User: The target is a DUF218 domain-containing protein from Candidatus Woesearchaeota: MKGVTIILGHMNDDQGRLSSISKERLDLGVNKLEKGYKIIITGAFGEGFNRTNKMHALYSKDYLLKKGVTKNCFLKIAKSTHTIEDALFSHVIVGRYRPENIIVVTSDFHMARVKFIFNKVFKDYKVKFFASKTTIDEDTLKKLKSHEQKALNRLKKEGLYY

The starting minibinder is: SKRDNRIARLKIRKMMQIADQLLSSEEPPSLKFKKEGVKEMIDIVEYVMKKGNEELRKEVRELAPKLLKNKKFREILEDVEKN

How does it sit?

Reply: All structures and outcomes here are computed, not measured. The binder's first helix lies along the target's Glu85–Arg96 helix, with binder Leu10 against Glu85, Leu88 and Tyr161, and binder Arg13 salt-bridged to Glu85. The following loop and Phe33, on the binder's second helix, meet target Arg96.

User: The first trial is R6K. Binder Arg6 sits near the like-charged target Arg154. Should I worry about binding?

Reply: No, binding is predicted to improve, making this the incumbent. Lys6 packs against target Tyr161, and binder Lys14 and Glu40 gain hydrogen bonds to Tyr162. The slimmer side chain may fit better beside these tyrosines.

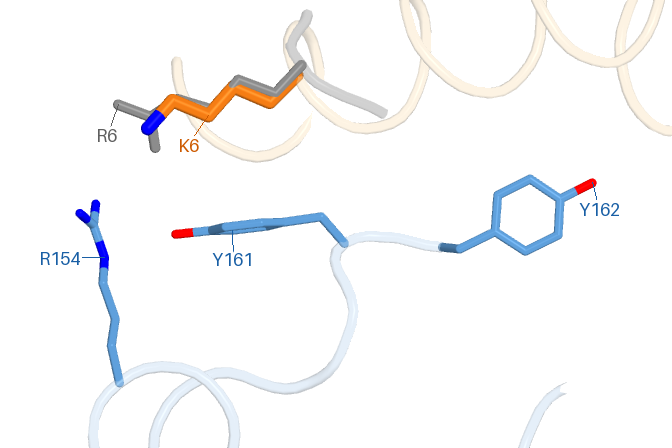
R6K near target Arg154, Tyr161 and Tyr162, with the old side chain gray, the new one orange and target residues blue. Here and below, any dashes link polar atoms that lie close in one sampled model; the text goes by what most predictions agree on, which may be fewer bonds.

User: Binder Arg3 touches target Tyr161 and hydrogen-bonds to Glu158's backbone, while binder Asp20 pairs with Lys76. Does R3L/D20N strengthen or weaken the complex?

Reply: It weakens it greatly in the prediction. Leu3 keeps Tyr161 but cannot make the hydrogen bond, and neutral Asn20 has no stable contact. Either lost polar link could be responsible.

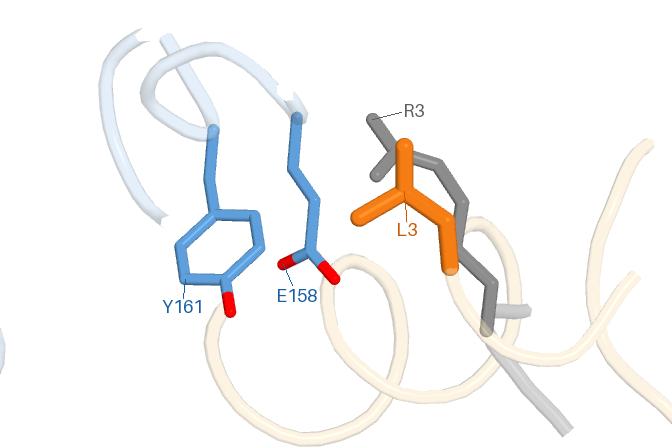
R3L with target Glu158 and Tyr161.

User: Is Q21F/F33I/E36A/E40D likely to strengthen binding? Gln21 touches target Val92, Ile93 and Arg96, Phe33 covers Gly95 and Arg96, Glu36 pairs with Arg98, and Glu40 bonds to Tyr162.

Reply: No, predicted binding is far worse. The model cannot place this variant reliably, so there are no contacts to explain why.

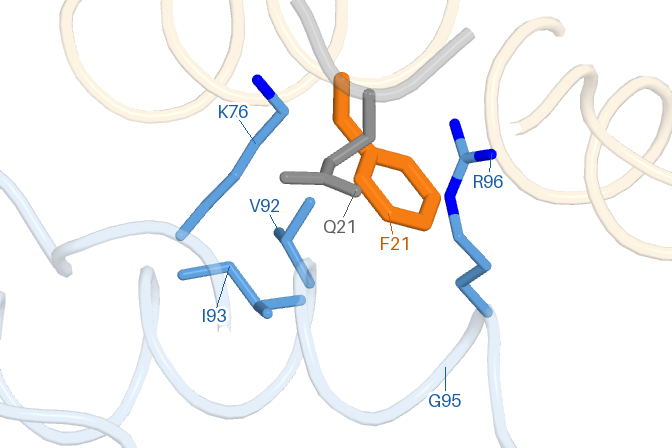
Q21F with target Lys76, Val92, Ile93, Gly95 and Arg96.

User: Would binding be better or worse after E36T alone, replacing that partner of target Arg98?

Reply: Neither, it should be similar, and the incumbent stays. Thr36 only grazes Arg98, so the salt bridge seems dispensable.

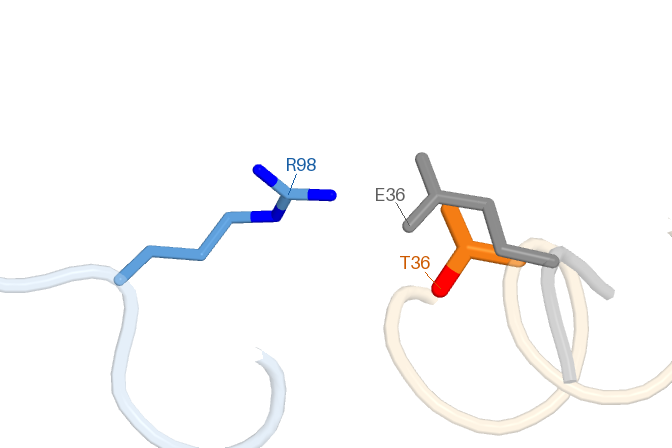
E36T with target Arg98.

User: Binder Lys14 touches target Val92 and Tyr162, and Gln21 hydrogen-bonds to Arg96. Could K14L/Q21V wreck binding?

Reply: No, it should enhance it, and both replacements join the incumbent. Leu14 rests on target Phe89, while Val21 keeps Ile93 and Arg96. Binder Gln17 gains hydrogen bonds to the backbone of Ile77 and Lys79, though some Tyr162 contacts disappear. Nonpolar side chains plausibly suit this hydrophobic face, but their shares cannot be separated.

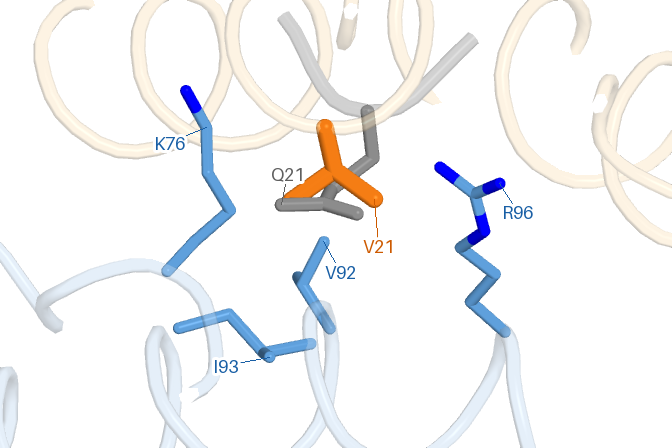
Q21V with target Lys76, Val92, Ile93 and Arg96.

User: Does K6Q/L10F/E26I/F33I strengthen or weaken the complex? Lys6 now touches target Tyr162 and lies near Arg154, Leu10 sits against Glu85, Leu88 and Tyr161, Glu26 bonds to Tyr97, and Phe33 covers Gly95 and Arg96.

Reply: It is predicted to weaken it severely, leaving no trustworthy binding arrangement. Crowding at position 10 or losing the ring at 33 could contribute, but both are guesses.

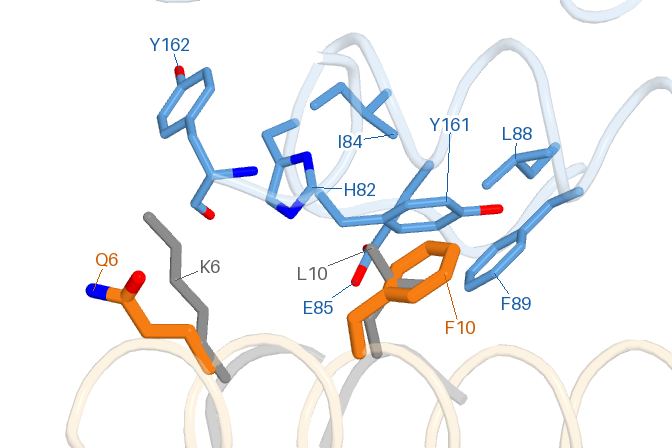
L10F and K6Q with target residues including Glu85, Leu88, Tyr161 and Tyr162.

User: Binder Leu14 rests on target Phe89, and Asp20 forms salt bridges with Lys76 and Lys79. Is L14Y/D20E likely to strengthen binding?

Reply: No, the model has it weaker. Tyr14 reaches Leu88, Phe89 and Val92, but binder Leu10 loses Leu88, and Glu20 keeps only the Lys79 bridge. The larger ring may displace its neighbor instead of adding useful packing.

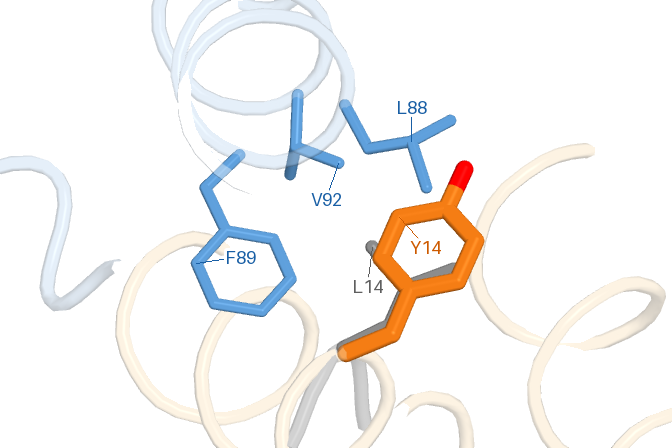
L14Y with target Leu88, Phe89 and Val92.

User: Better or worse after R13K/L14V/D20T/P28E? Arg13 touches target Glu85 and Phe89, Leu14 touches Phe89, Asp20 holds both lysines, and Pro28 brushes Arg96.

Reply: Much worse, by prediction. Lys13 keeps the Glu85 bridge, Val14 meets Leu88 and Phe89, and Glu28 still only brushes Arg96. Thr20, however, loses both salt bridges, and binder Gln17 loses its backbone bonds. That suggests a looser hold on the target's Lys76–Lys79 loop.

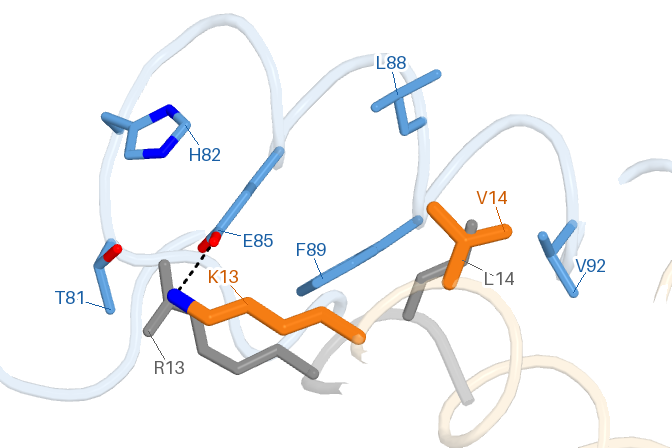
R13K and L14V with target residues including Glu85, Leu88 and Phe89.

User: Should K6R/E27F/P28E/F33V worry me? Lys6 touches target Tyr162, Glu27 makes a backbone hydrogen bond with Arg96, Pro28 skims Arg96, and Phe33 covers Gly95 and Arg96.

Reply: Yes, binding is predicted to worsen sharply. Phe27 adds packing on Arg96, but Glu28 has no lasting contact, Val33 hardly reaches Gly95, and Arg6 loses Tyr162 while staying near Arg154. Reversing the earlier gain at 6 and shrinking 33 may both cost.

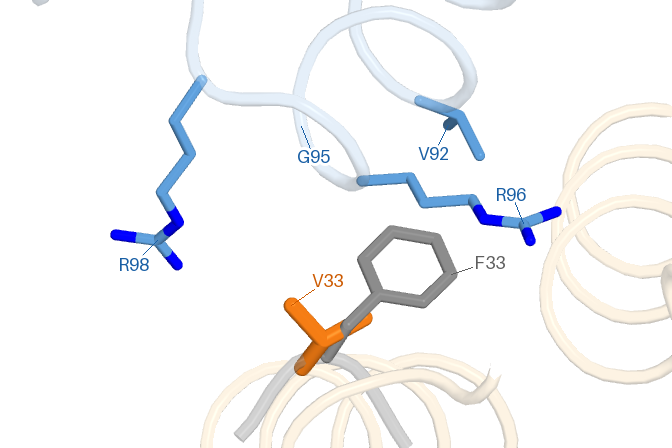
F33V with target Val92, Gly95, Arg96 and Arg98.

User: Does R13K/D20E/E26S/E27P strengthen or weaken things? The old residues contact target Glu85 and Phe89, the two lysines, Tyr97, and Arg96, respectively.

Reply: It weakens predicted binding. Lys13 keeps Glu85 and bonds to Thr81 but leaves Phe89. Glu20 bridges only Lys79, Ser26 loses the Tyr97 bond, and binder Gln17 loses its backbone bonds. These losses seemingly outweigh Pro27's new packing on Arg96 and Tyr97.

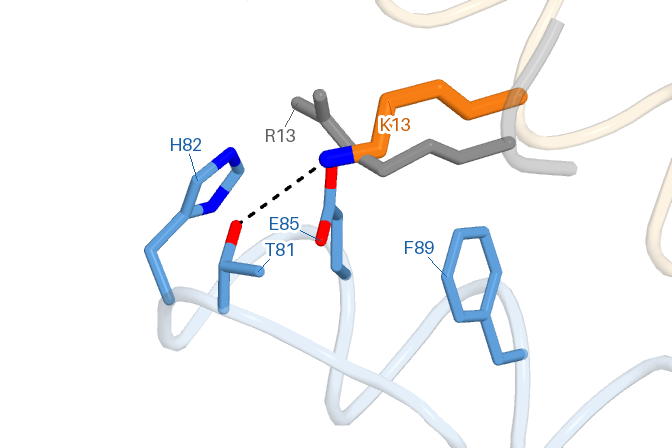
R13K with target Thr81, His82, Glu85 and Phe89.

User: Is D20E/E27G likely to strengthen binding? Again, Asp20 bridges target Lys76 and Lys79, and Glu27 has its backbone bond with Arg96.

Reply: No, it is probably neutral, so the incumbent stands. Glu20 bridges Lys79 and leans on Lys76, and Gly27 keeps the backbone bond. Either acid seems tolerable at 20, which points toward the other replacements in the earlier D20E trials.

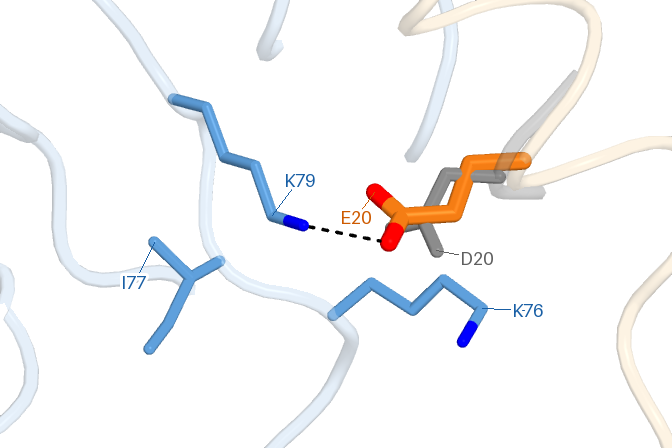
D20E with target Lys76, Ile77 and Lys79.

User: Better or worse after Q17W/E27G/P29I/E40A? Gln17 touches target Phe89 and bonds to the backbone of Ile77 and Lys79. Glu27 bonds to Arg96, Pro29 grazes it, and Glu40 now has no steady partner.

Reply: Better, according to the model, and all four enter the incumbent. Trp17 packs against target Lys76, Ala78, Lys79, Phe89, Val92 and Ile93, and hydrogen-bonds to Phe89's backbone. Binder Lys11 also picks up Tyr162. Gly27, Ile29 and Ala40 make little or no contact, so the indole spanning the target's loop and helix is the likeliest cause, though it is not tested alone.

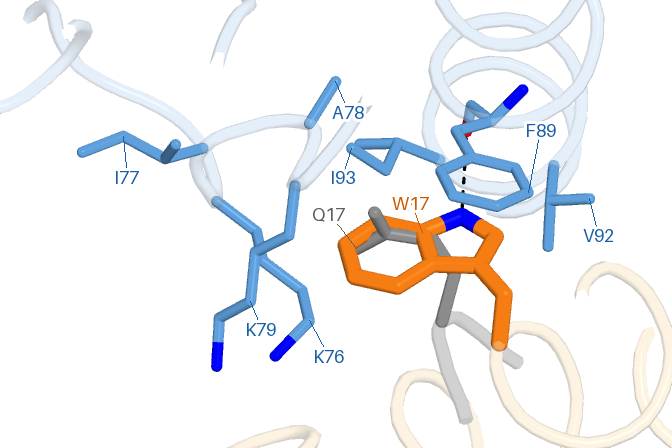
Q17W with target residues including Lys76, Lys79, Phe89 and Ile93.

User: Might W17Y/S25Q/E26R/F33L wreck binding? Trp17 spans that loop and helix, Ser25 and Glu26's backbone now bond to target Arg96, and Phe33 covers Gly95 and Arg96.

Reply: Yes, a large drop is predicted. Tyr17 bonds to Ile77's backbone but gives up Lys76, Ala78 and the Phe89 hydrogen bond. Gln25 lets go, Arg26 keeps the backbone bond, and Leu33 loses Gly95. Reduced coverage at both sites is a plausible reason.

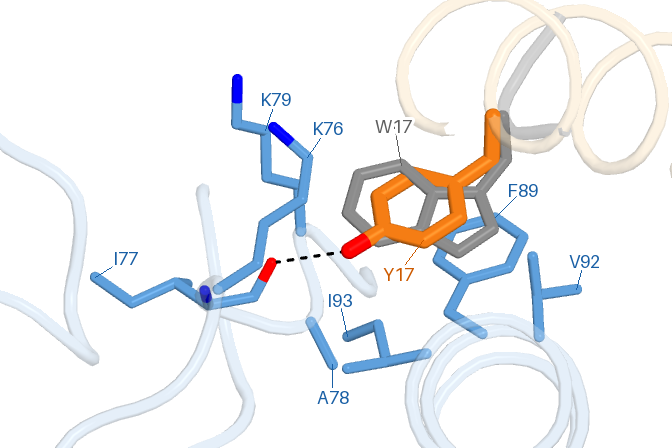
W17Y with target residues including Ile77, Lys79, Phe89 and Ile93.

User: Does W17F/D20H/S25G/G27F strengthen or weaken the complex? Trp17 sits as before, Asp20 holds the target lysines, Ser25 bonds to Arg96, and Gly27 barely meets it.

Reply: It weakens it heavily in the model, with no dependable placement. Losing the indole, the negative charge and the serine hydroxyl together may be too much, but contacts cannot confirm that.

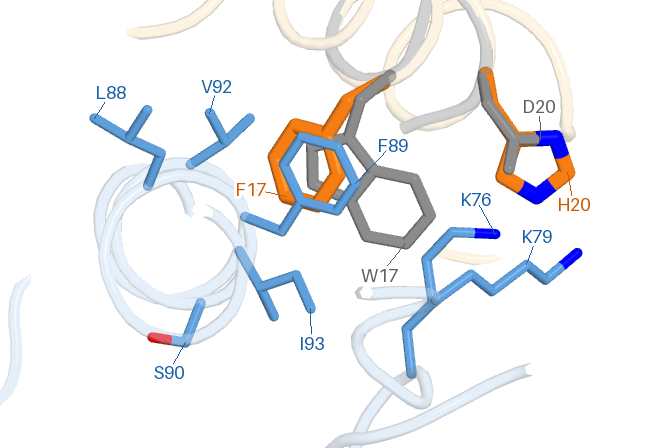
W17F and D20H, laid onto the earlier design's pose, with target residues including Lys76, Lys79 and Phe89.

User: Is K11Q/V21F/E26I/F33H likely to strengthen binding? Lys11 holds target Tyr162, Val21 touches Lys76 and Val92, Glu26 bonds to Arg96, and Phe33 covers Gly95 and Arg96.

Reply: No, predicted binding is far weaker, again without a reliable arrangement. Both trials with Phe21 end this way, but both also replace Phe33, so the cause stays open.

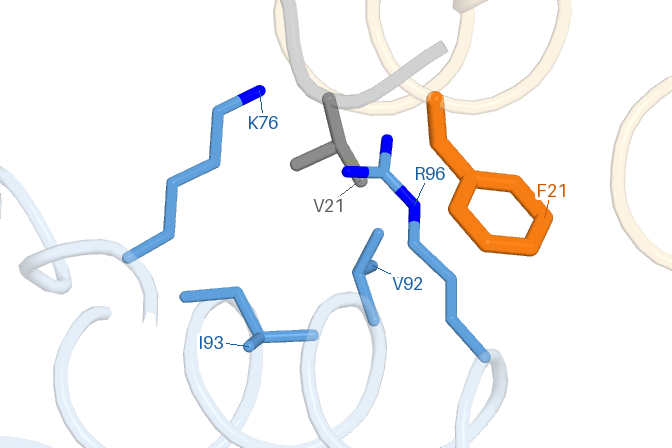
V21F with target Lys76, Val92, Ile93 and Arg96.

User: Which design is best overall?

Reply: The incumbent carrying R6K/K14L/Q17W/Q21V/E27G/P29I/E40A, which has a confidently modelled interface and is predicted to bind far better than the start: SKRDNKIARLKIRLMMWIADVLLSSEGPISLKFKKEGVKAMIDIVEYVMKKGNEELRKEVRELAPKLLKNKKFREILEDVEKN

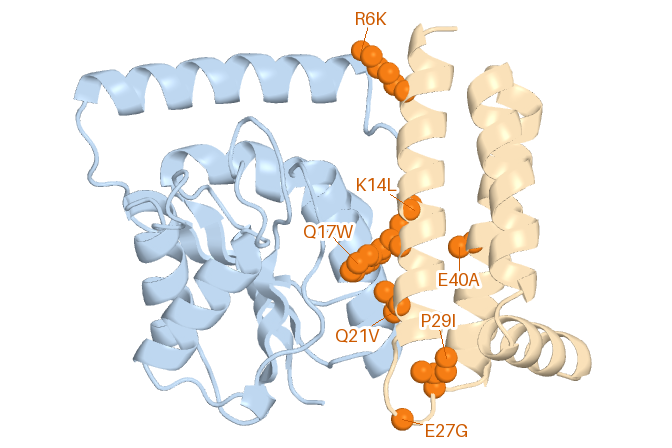
The final complex, with the target pale blue, the binder pale orange and side chains that differ from the start as orange spheres.

User: What does this target want from a binder?

Reply: The predictions favor a helix with a nonpolar center: Trp17 between the target's Lys76–Lys79 loop and Phe89, Val92 and Ile93, flanked by modestly sized Leu10, Leu14, Ile18 and Val21. Around it, they favor an acid at binder position 20 for the target lysines, Arg13 for Glu85, Arg3 for Glu158's backbone, and Lys6, Ile7 and Lys11 beside Tyr161 and Tyr162. Binder Ser25 and Phe33 hold the Arg96 end, while positions 27 and 36 look more forgiving.

They disfavor removing the charge at 20, putting aromatic rings at 10, 14 or 21, shrinking Trp17, and replacing Arg13 or Phe33. Each of those comes only in combination with other replacements, so they are cautions rather than isolated effects.